# Substitutions in a nanobody against a thioredoxin-like protein

The starting design was a 114-residue nanobody that lay across a largely helical face of its target, a thioredoxin-like protein from Eubacteriaceae. Every structure and binding outcome here came from computation, and none was measured.

Target sequence: MKLEICVGSKCTMFGADHIIQSVEDLQETVLKDMEIAEGFELEVSLVKCNNRCKDEGDVYPKVFIDGEVINNAHSQMVMARILEAARKE

Starting nanobody: QVQLVETGGGLVQPGGSLRLSCTASGFTSEFDFPTWYRQAPGKQRELVAVIILNDAFINYTDSVRGRFTISRDNTKNMVYLQMNSLKPEDTAVYYCNVGKSRSWGQGTQVTVSS

Backbone model:
Amino acid sequence: MKLEICVGSKCTMFGADHIIQSVEDLQETVLKDMEIAEGFELEVSLVKCNNRCKDEGDVYPKVFIDGEVINNAHSQMVMARILEAARKE
Amino acid sequence: QVQLVETGGGLVQPGGSLRLSCTASGFTSEFDFPTWYRQAPGKQRELVAVIILNDAFINYTDSVRGRFTISRDNTKNMVYLQMNSLKPEDTAVYYCNVGKSRSWGQGTQVTVSS
Repeated sequence: MKLEICVGSKCTMFGADHIIQSVEDLQETVLKDMEIAEGFELEVSLVKCNNRCKDEGDVYPKVFIDGEVINNAHSQMVMARILEAARKE
Repeated sequence: QVQLVETGGGLVQPGGSLRLSCTASGFTSEFDFPTWYRQAPGKQRELVAVIILNDAFINYTDSVRGRFTISRDNTKNMVYLQMNSLKPEDTAVYYCNVGKSRSWGQGTQVTVSS
């Protein structure tokens, strides 16, 4: 699973740092302690969306999960997507 | 700082049921992924259950799947563990946690014996 978190100015202003911290906390706790699907890997990177953020008002921050854009991303939604992909079965 | 209080443990016969409760202060629902852990004497603490966004993601360790149910009540800032069909192997101190807290409460003792 590839997670890209936008750290552009607007995305940071609207909470990208919370998403980054929550993903780090998840990796250090639940992802270590739960039963993980064979071959699951999480790659996390920080990116700038380079003016790809069309201004629709309050749709920040953006993340990309395996290339799929998630607008107005929230830390708990991102964590749920990670754990769903990681869980055995 | 997070303060955690676990309640609802006790002595129960095999096949019985208990409902554990966890109260956490200093949280909002946005900061946590509530969990239950347990630790039997002489064993490492193990993850039992985790819940995110009430029902967006729920997972259990294999040994309790189908018998235990984690839930939360955001209006009361409460997390629950309903334990059914209890077995002697479930005897442990049960701890809740609410995400990244490194502090543990005192836990609640669950003893399953005939």

Numbering is sequential along each chain. At the centre, binder Phe33, Val50 and Ile52 covered a hydrophobic patch formed by target Leu26, Val30, Met79, Ala80 and Leu83, with binder Phe57 alongside. Polar contacts lay around it: binder Tyr37 hydrogen-bonded to target Asp33, the backbone of binder Asp32 bonded to target Gln76, and binder Lys100 formed a salt bridge with target Asp25.

## Threonine in place of Ile52

Threonine in place of Ile52, in CDR2, was predicted to be neutral for binding and was not kept. Isoleucine had rested against target Gln76, Met79, Ala80 and Leu83, whereas threonine only grazed Gln76 and Leu83. A new backbone hydrogen bond from binder Leu53 to target Gln76 may have offset the lost packing.

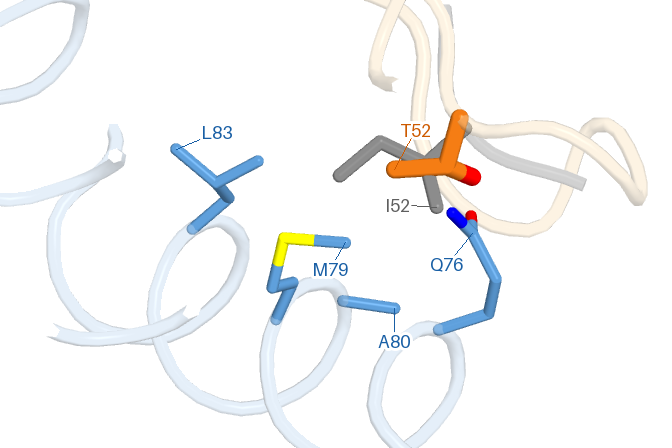
Threonine (orange) in place of Ile52 (gray), with target Gln76, Met79, Ala80 and Leu83 (blue). Only one of the repeated predictions is pictured each time, with dashes for its possible hydrogen bonds; the text counts only contacts that most of the models share.

## Tyrosine in place of Lys100

The predicted effect on affinity of tyrosine in place of Lys100, in CDR3, was severely detrimental. Tyrosine could not preserve the salt bridge to target Asp25, but the candidate had no reliable pose, so the cause remained uncertain.

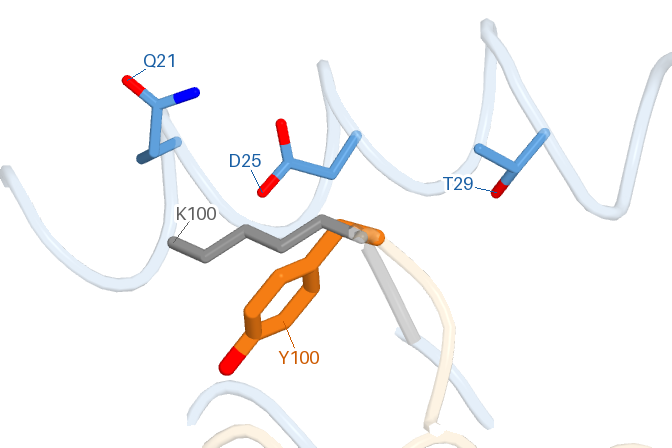
Tyrosine in place of Lys100, overlaid on the earlier pose, with target Gln21, Asp25 and Thr29.

## Isoleucine in place of Phe57, glycine in place of Lys100

With isoleucine at CDR2 position 57 and glycine at 100, predicted affinity declined. Isoleucine kept the packing on target Ala80, Leu83 and Glu84 but not Arg87, and glycine gave up the salt bridge. Binder Tyr37 also lost its hydrogen bond. Any of these losses could have contributed.

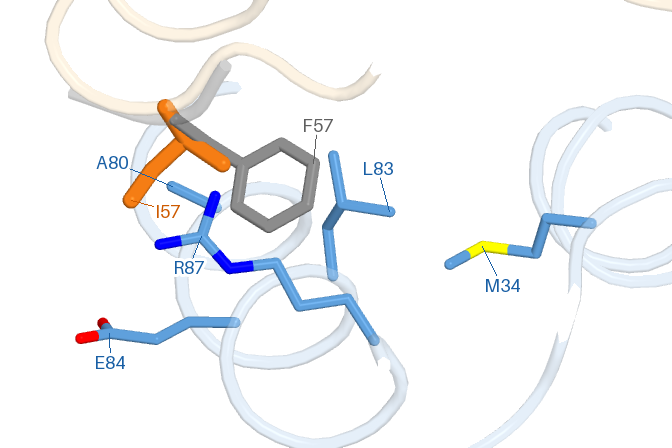
Isoleucine in place of Phe57, with target Ala80, Leu83, Glu84 and Arg87.

## Tryptophan in place of Ile52, alanine in place of Ile58

According to the model, these two CDR2 substitutions likely diminished binding greatly, and no dependable pose emerged. Ile58 had bonded to target Arg87 through its backbone, which alanine shares, so I suspected crowding by tryptophan, though the pair could not be separated.

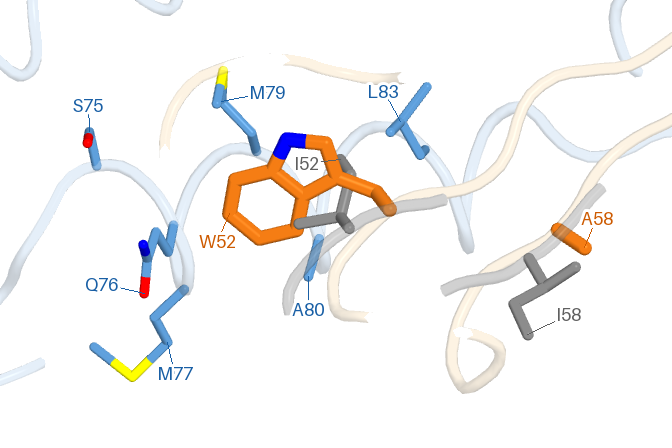
Tryptophan in place of Ile52 and alanine in place of Ile58, with target Gln76, Met79, Ala80 and Leu83.

## Threonine in place of Ser29, leucine in place of Phe57 and Lys100

As I read the prediction, these substitutions, one in each CDR, were a large loss for binding. Ser29 had only brushed target Gln76, while the other two had supplied aromatic packing and a salt bridge. The complex was too uncertain to reveal new contacts.

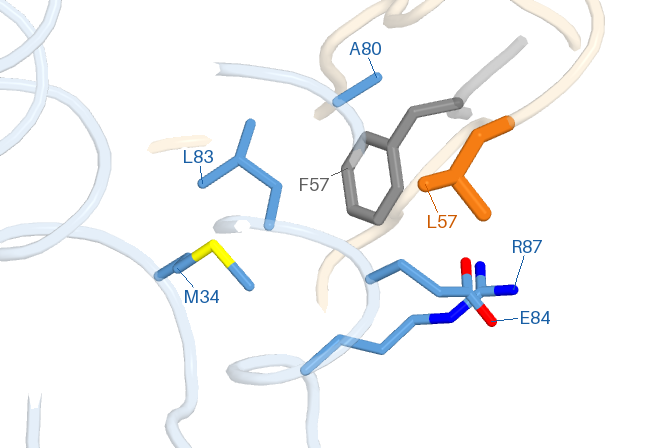
Leucine in place of Phe57, overlaid on the earlier pose, with target Ala80, Leu83, Glu84 and Arg87.

## Leucine in place of Phe33

Leucine in place of Phe33, in the binder's CDR1, strengthened predicted binding and gave a new running best. It stayed against target Leu26 and Val30 but let go of Met79. Perhaps the smaller aliphatic side chain fitted between the helices more easily than a rigid ring.

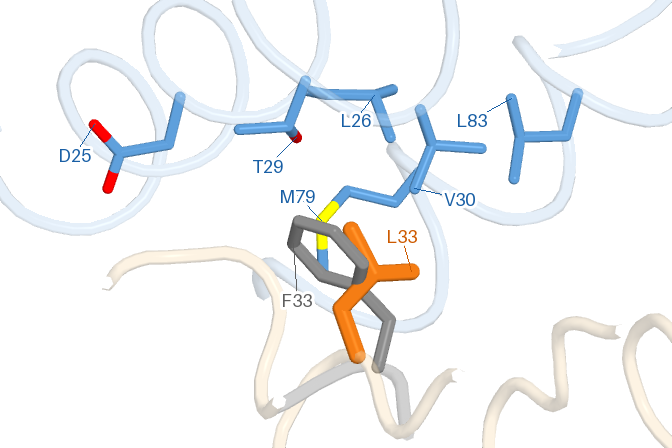
Leucine in place of Phe33, with target Leu26, Val30 and Met79.

## Lysine in place of Phe31, phenylalanine in place of Leu33, methionine in place of Ile58

This combination was unfavorable for predicted binding. Lys31 skimmed target Ser22 and Gln76, Phe33 added packing on target Asp25 and Met79, and the Met58 backbone bonded to target Arg87. Binder Phe57, however, came off target Ala80, so the added contacts may have come with a poorer fit.

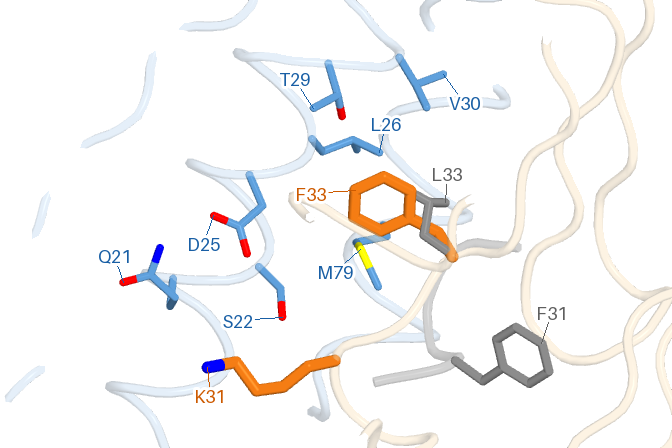
Phenylalanine in place of Leu33 and lysine in place of Phe31, with target Ser22, Leu26, Val30 and Met79.

## Aspartate in place of Thr28, threonine in place of Ile52

The computed effect of this pair on affinity was beneficial, and both were carried forward. Position 28, in CDR1, had no lasting target contact before or after. Thr52 packed only on target Ala80, and binder Leu33 left target Leu26, but the backbones of binder Asp32 and Leu53 gained hydrogen bonds to target Gln76. A smaller residue may have let the loops settle, although threonine alone had been neutral in the starting design.

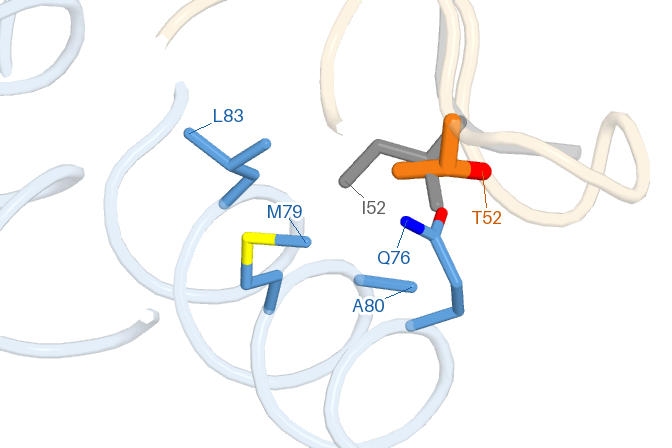
Threonine in place of Ile52, with target Gln76, Met79, Ala80 and Leu83.

## Lysine in place of Phe31, serine in place of Lys100

For this candidate, modelled affinity held steady, and the running best stood. Lys31 made glancing contacts where phenylalanine had made no stable ones. Lys100 by now only grazed target Asp25, which may explain why losing it cost so little.

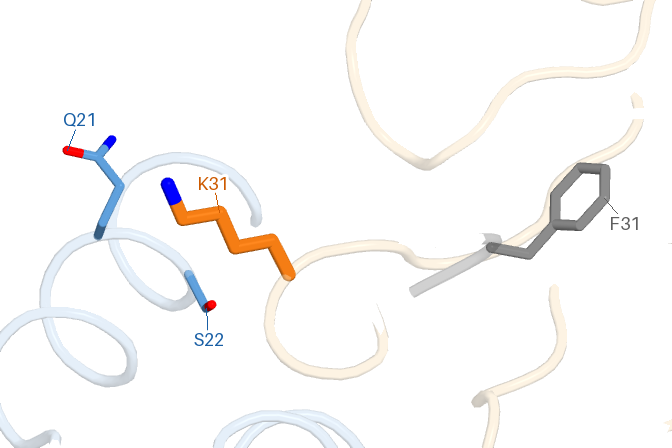
Lysine in place of Phe31, with the old binder overlaid on the new pose, beside target Gln21 and Ser22.

## Isoleucine in place of Ala56, tyrosine in place of Phe57

The model suggested that this CDR2 pair likely diminished binding sharply. Position 56 still just brushed target Ala80, while tyrosine lost phenylalanine's packing on target Arg87. The added hydroxyl may have been awkward there, but the contacts hardly explained so large a drop.

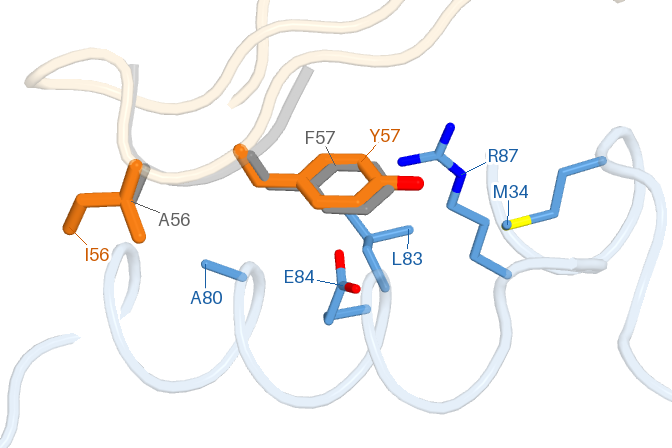
Tyrosine in place of Phe57 and isoleucine in place of Ala56, with target Ala80, Leu83, Glu84 and Arg87.

## Phenylalanine in place of Leu33, serine in place of Lys100

I read these two substitutions as a large loss for predicted binding. The ring spread from target Val30 onto Asp25, Leu26 and Met79, while position 100 stayed marginal. Binder Asp32 and Leu53 lost their backbone bonds to target Gln76 as other bonds formed, suggesting that the loops had rearranged.

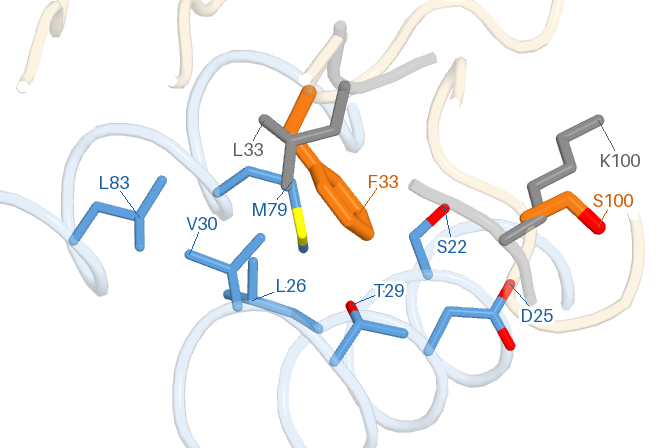
Phenylalanine in place of Leu33 and serine in place of Lys100, with target Asp25, Leu26, Val30 and Met79.

## Phenylalanine in place of Leu33, methionine in place of Ile58, leucine in place of Gly99

Together these binder substitutions greatly weakened predicted binding, leaving no trustworthy pose. Leu33 had rested on target Val30 and Gly99 had skimmed target Asp25 and Thr29, so enlarging both may have crowded one helix.

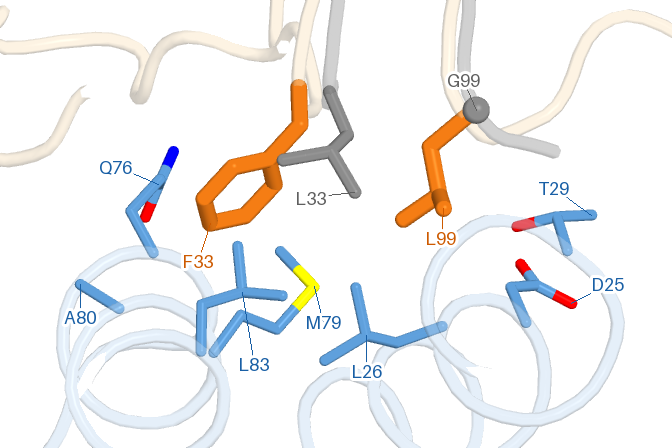
Phenylalanine in place of Leu33 and leucine in place of Gly99, with target Asp25, Leu26, Thr29 and Met79.

## Threonine in place of Asn59, leucine in place of Gly99, glutamine in place of Arg102

The expected effect of this trio on affinity was detrimental. Leu99 gained packing on target Ser22, Asp25, Leu26 and Met79, but Thr59 loosened the contact with target Arg87. Gln102 lost arginine's salt bridge to target Asp33 and its hydrogen bond to the target Glu28 backbone. Removing a positive charge beside this acidic helix plausibly hurt.

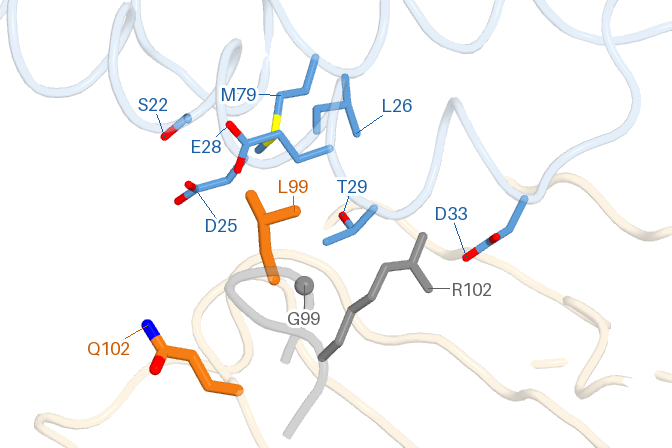
Leucine in place of Gly99 and glutamine in place of Arg102, with target Asp25, Leu26, Glu28 and Asp33.

## Methionine in place of Ile58

With methionine alone in place of Ile58, computed affinity declined. Both residues only just reached target Arg87, so the contacts offered no explanation. The β-branched isoleucine may have supported the binder's strand better.

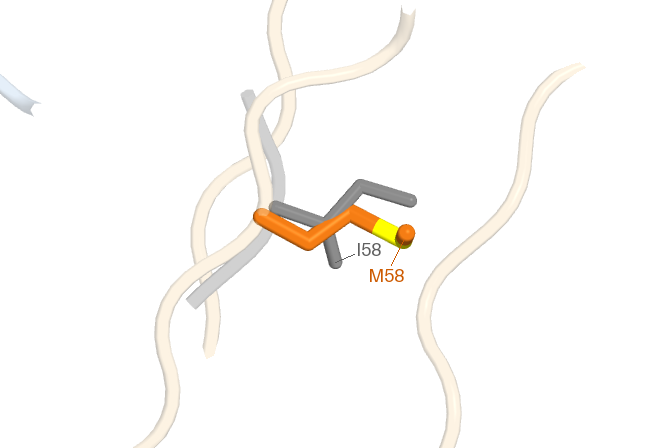
Methionine in place of Ile58, with no target residue near enough to draw.

## Methionine in place of Leu33, tyrosine in place of Ala56, histidine in place of Ser101

By the model's account, these three likely diminished binding. Met33 added target Leu26 to the Val30 contact, Tyr56 lay against target Gln76 and Met77, and position 101 still grazed target Thr29. With packing only gained, the contacts left the decline unexplained.

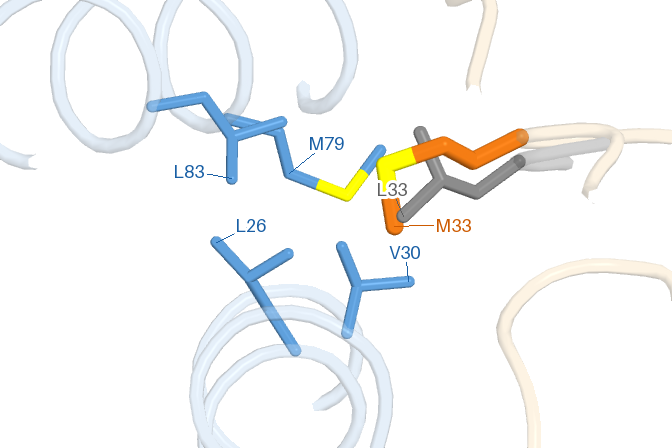
Methionine in place of Leu33, with target Leu26, Val30, Met79 and Leu83.

## Phenylalanine in place of Leu33

To my eye, phenylalanine alone in place of Leu33 was a large loss for modelled binding. It contacted target Asp25, Leu26, Val30 and Met79, where leucine had packed only on Val30. This isolated the ring as a liability, perhaps because its bulk kept the surrounding interface from seating well.

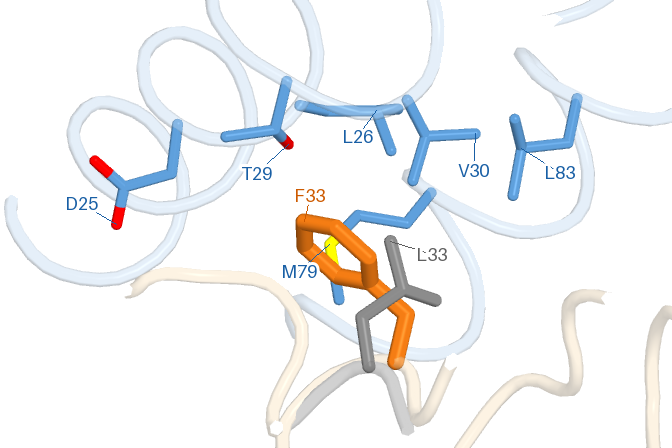
Phenylalanine in place of Leu33, with target Asp25, Leu26, Val30 and Met79.

## Phenylalanine in place of Leu53, leucine in place of Phe57 and Ser101

These binder substitutions weakened predicted binding severely. Leu101 gained packing on target Asp25 and Thr29, but Leu57 lost target Ala80 and Leu83. The backbone bonds from binder positions 32 and 53 to target Gln76 disappeared, as did the hydrogen bond from binder Tyr37, suggesting widespread loosening.

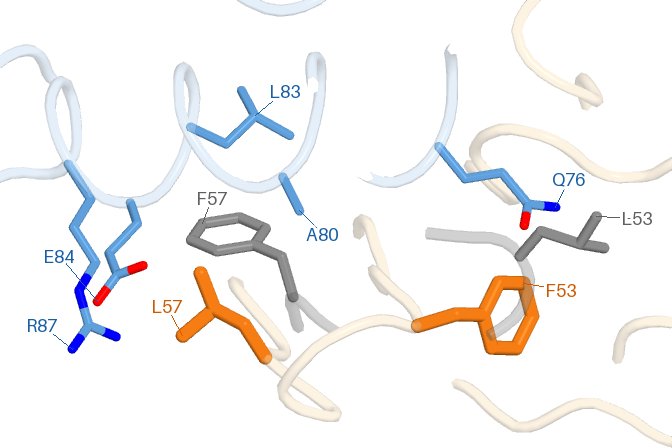
Leucine in place of Phe57 and phenylalanine in place of Leu53, with target Gln76, Ala80, Leu83 and Arg87.

## Methionine in place of Leu53, threonine in place of Phe57, serine in place of Gly99

This set greatly weakened computed binding to the target, and the pose shifted. Met53 preserved the contacts with target Gln76 and Ser99 gained a backbone bond to target Thr29, but Thr57 held no stable contact. A small polar residue probably could not replace the ring's broad surface.

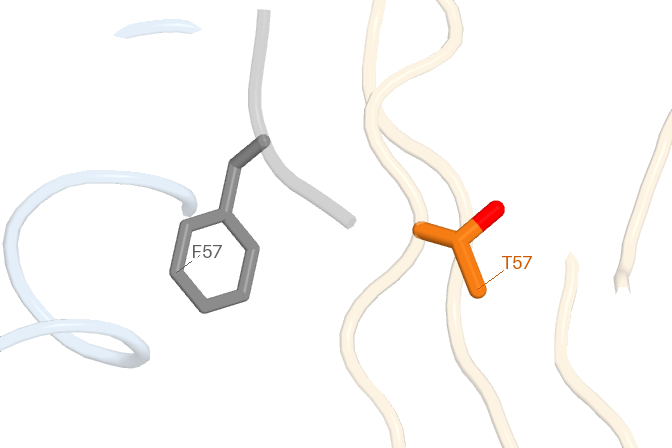
Threonine in place of Phe57, with the old binder overlaid on the new pose and no target residue near enough to draw.

## Threonine in place of Gly99, serine in place of Lys100, asparagine in place of Ser101

These three CDR3 substitutions were favorable for predicted binding and were kept. Thr99 added light touches on target Leu26 and Val30, Ser100 still grazed target Asp25, and Asn101 drew away from target Thr29. Binder Leu33 left target Val30, while binder Ser29 gained a backbone bond to target Gln76. Binder Phe31 gained one to target Ser22 and packed against target His18, so the benefit may have come indirectly through CDR1.

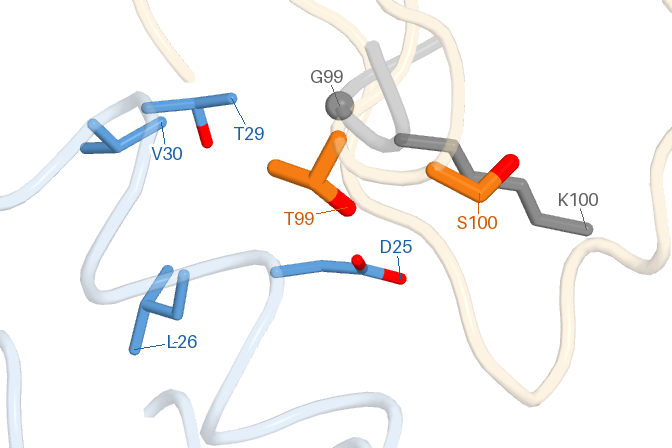
Threonine in place of Gly99 and serine in place of Lys100, with target Asp25, Leu26, Thr29 and Val30.

## The design with Asp28, Leu33, Thr52, Thr99, Ser100 and Asn101

That candidate was the best overall, with a confidently modelled interface and far better predicted binding than the start.

Final nanobody: QVQLVETGGGLVQPGGSLRLSCTASGFDSEFDLPTWYRQAPGKQRELVAVITLNDAFINYTDSVRGRFTISRDNTKNMVYLQMNSLKPEDTAVYYCNVTSNRSWGQGTQVTVSS

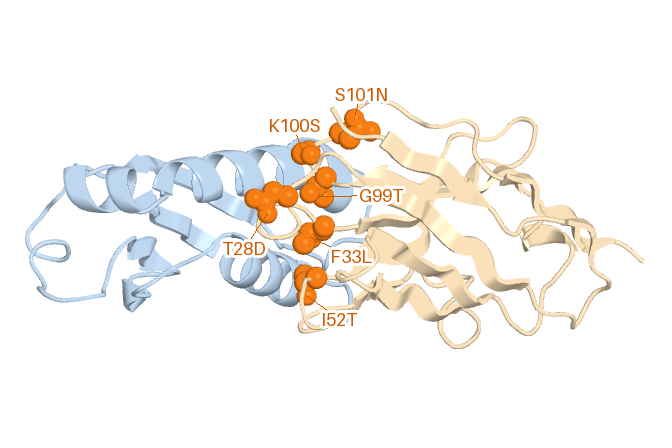
The final complex, with the target pale blue, the binder pale orange and the substituted side chains as orange spheres.

The predictions favored phenylalanine at binder position 57, spanning target Ala80, Leu83, Glu84 and Arg87. Every candidate replacing it fared worse, though all carried other substitutions. The clearest preferences were leucine over phenylalanine at 33, which ended against target Met79, and isoleucine over methionine at 58. Small polar residues at 52 and 99 to 101 were favored in combination, alongside backbone hydrogen bonds from binder Ser29, Asp32 and Leu53 to target Gln76.

Binder Tyr37, Leu47 and Val50, never varied, supplied a hydrogen bond and hydrophobic packing around target Val30, Asp33 and Met34. Binder Arg102 ended in salt bridges with target Asp25 and Glu28, suggesting that a positive charge suited that spot. The predictions argued against adding bulk merely to gain contact: candidates that introduced phenylalanine at 33, tryptophan at 52, larger residues at 56, leucine at 99, or tyrosine or leucine at 100 all fell behind.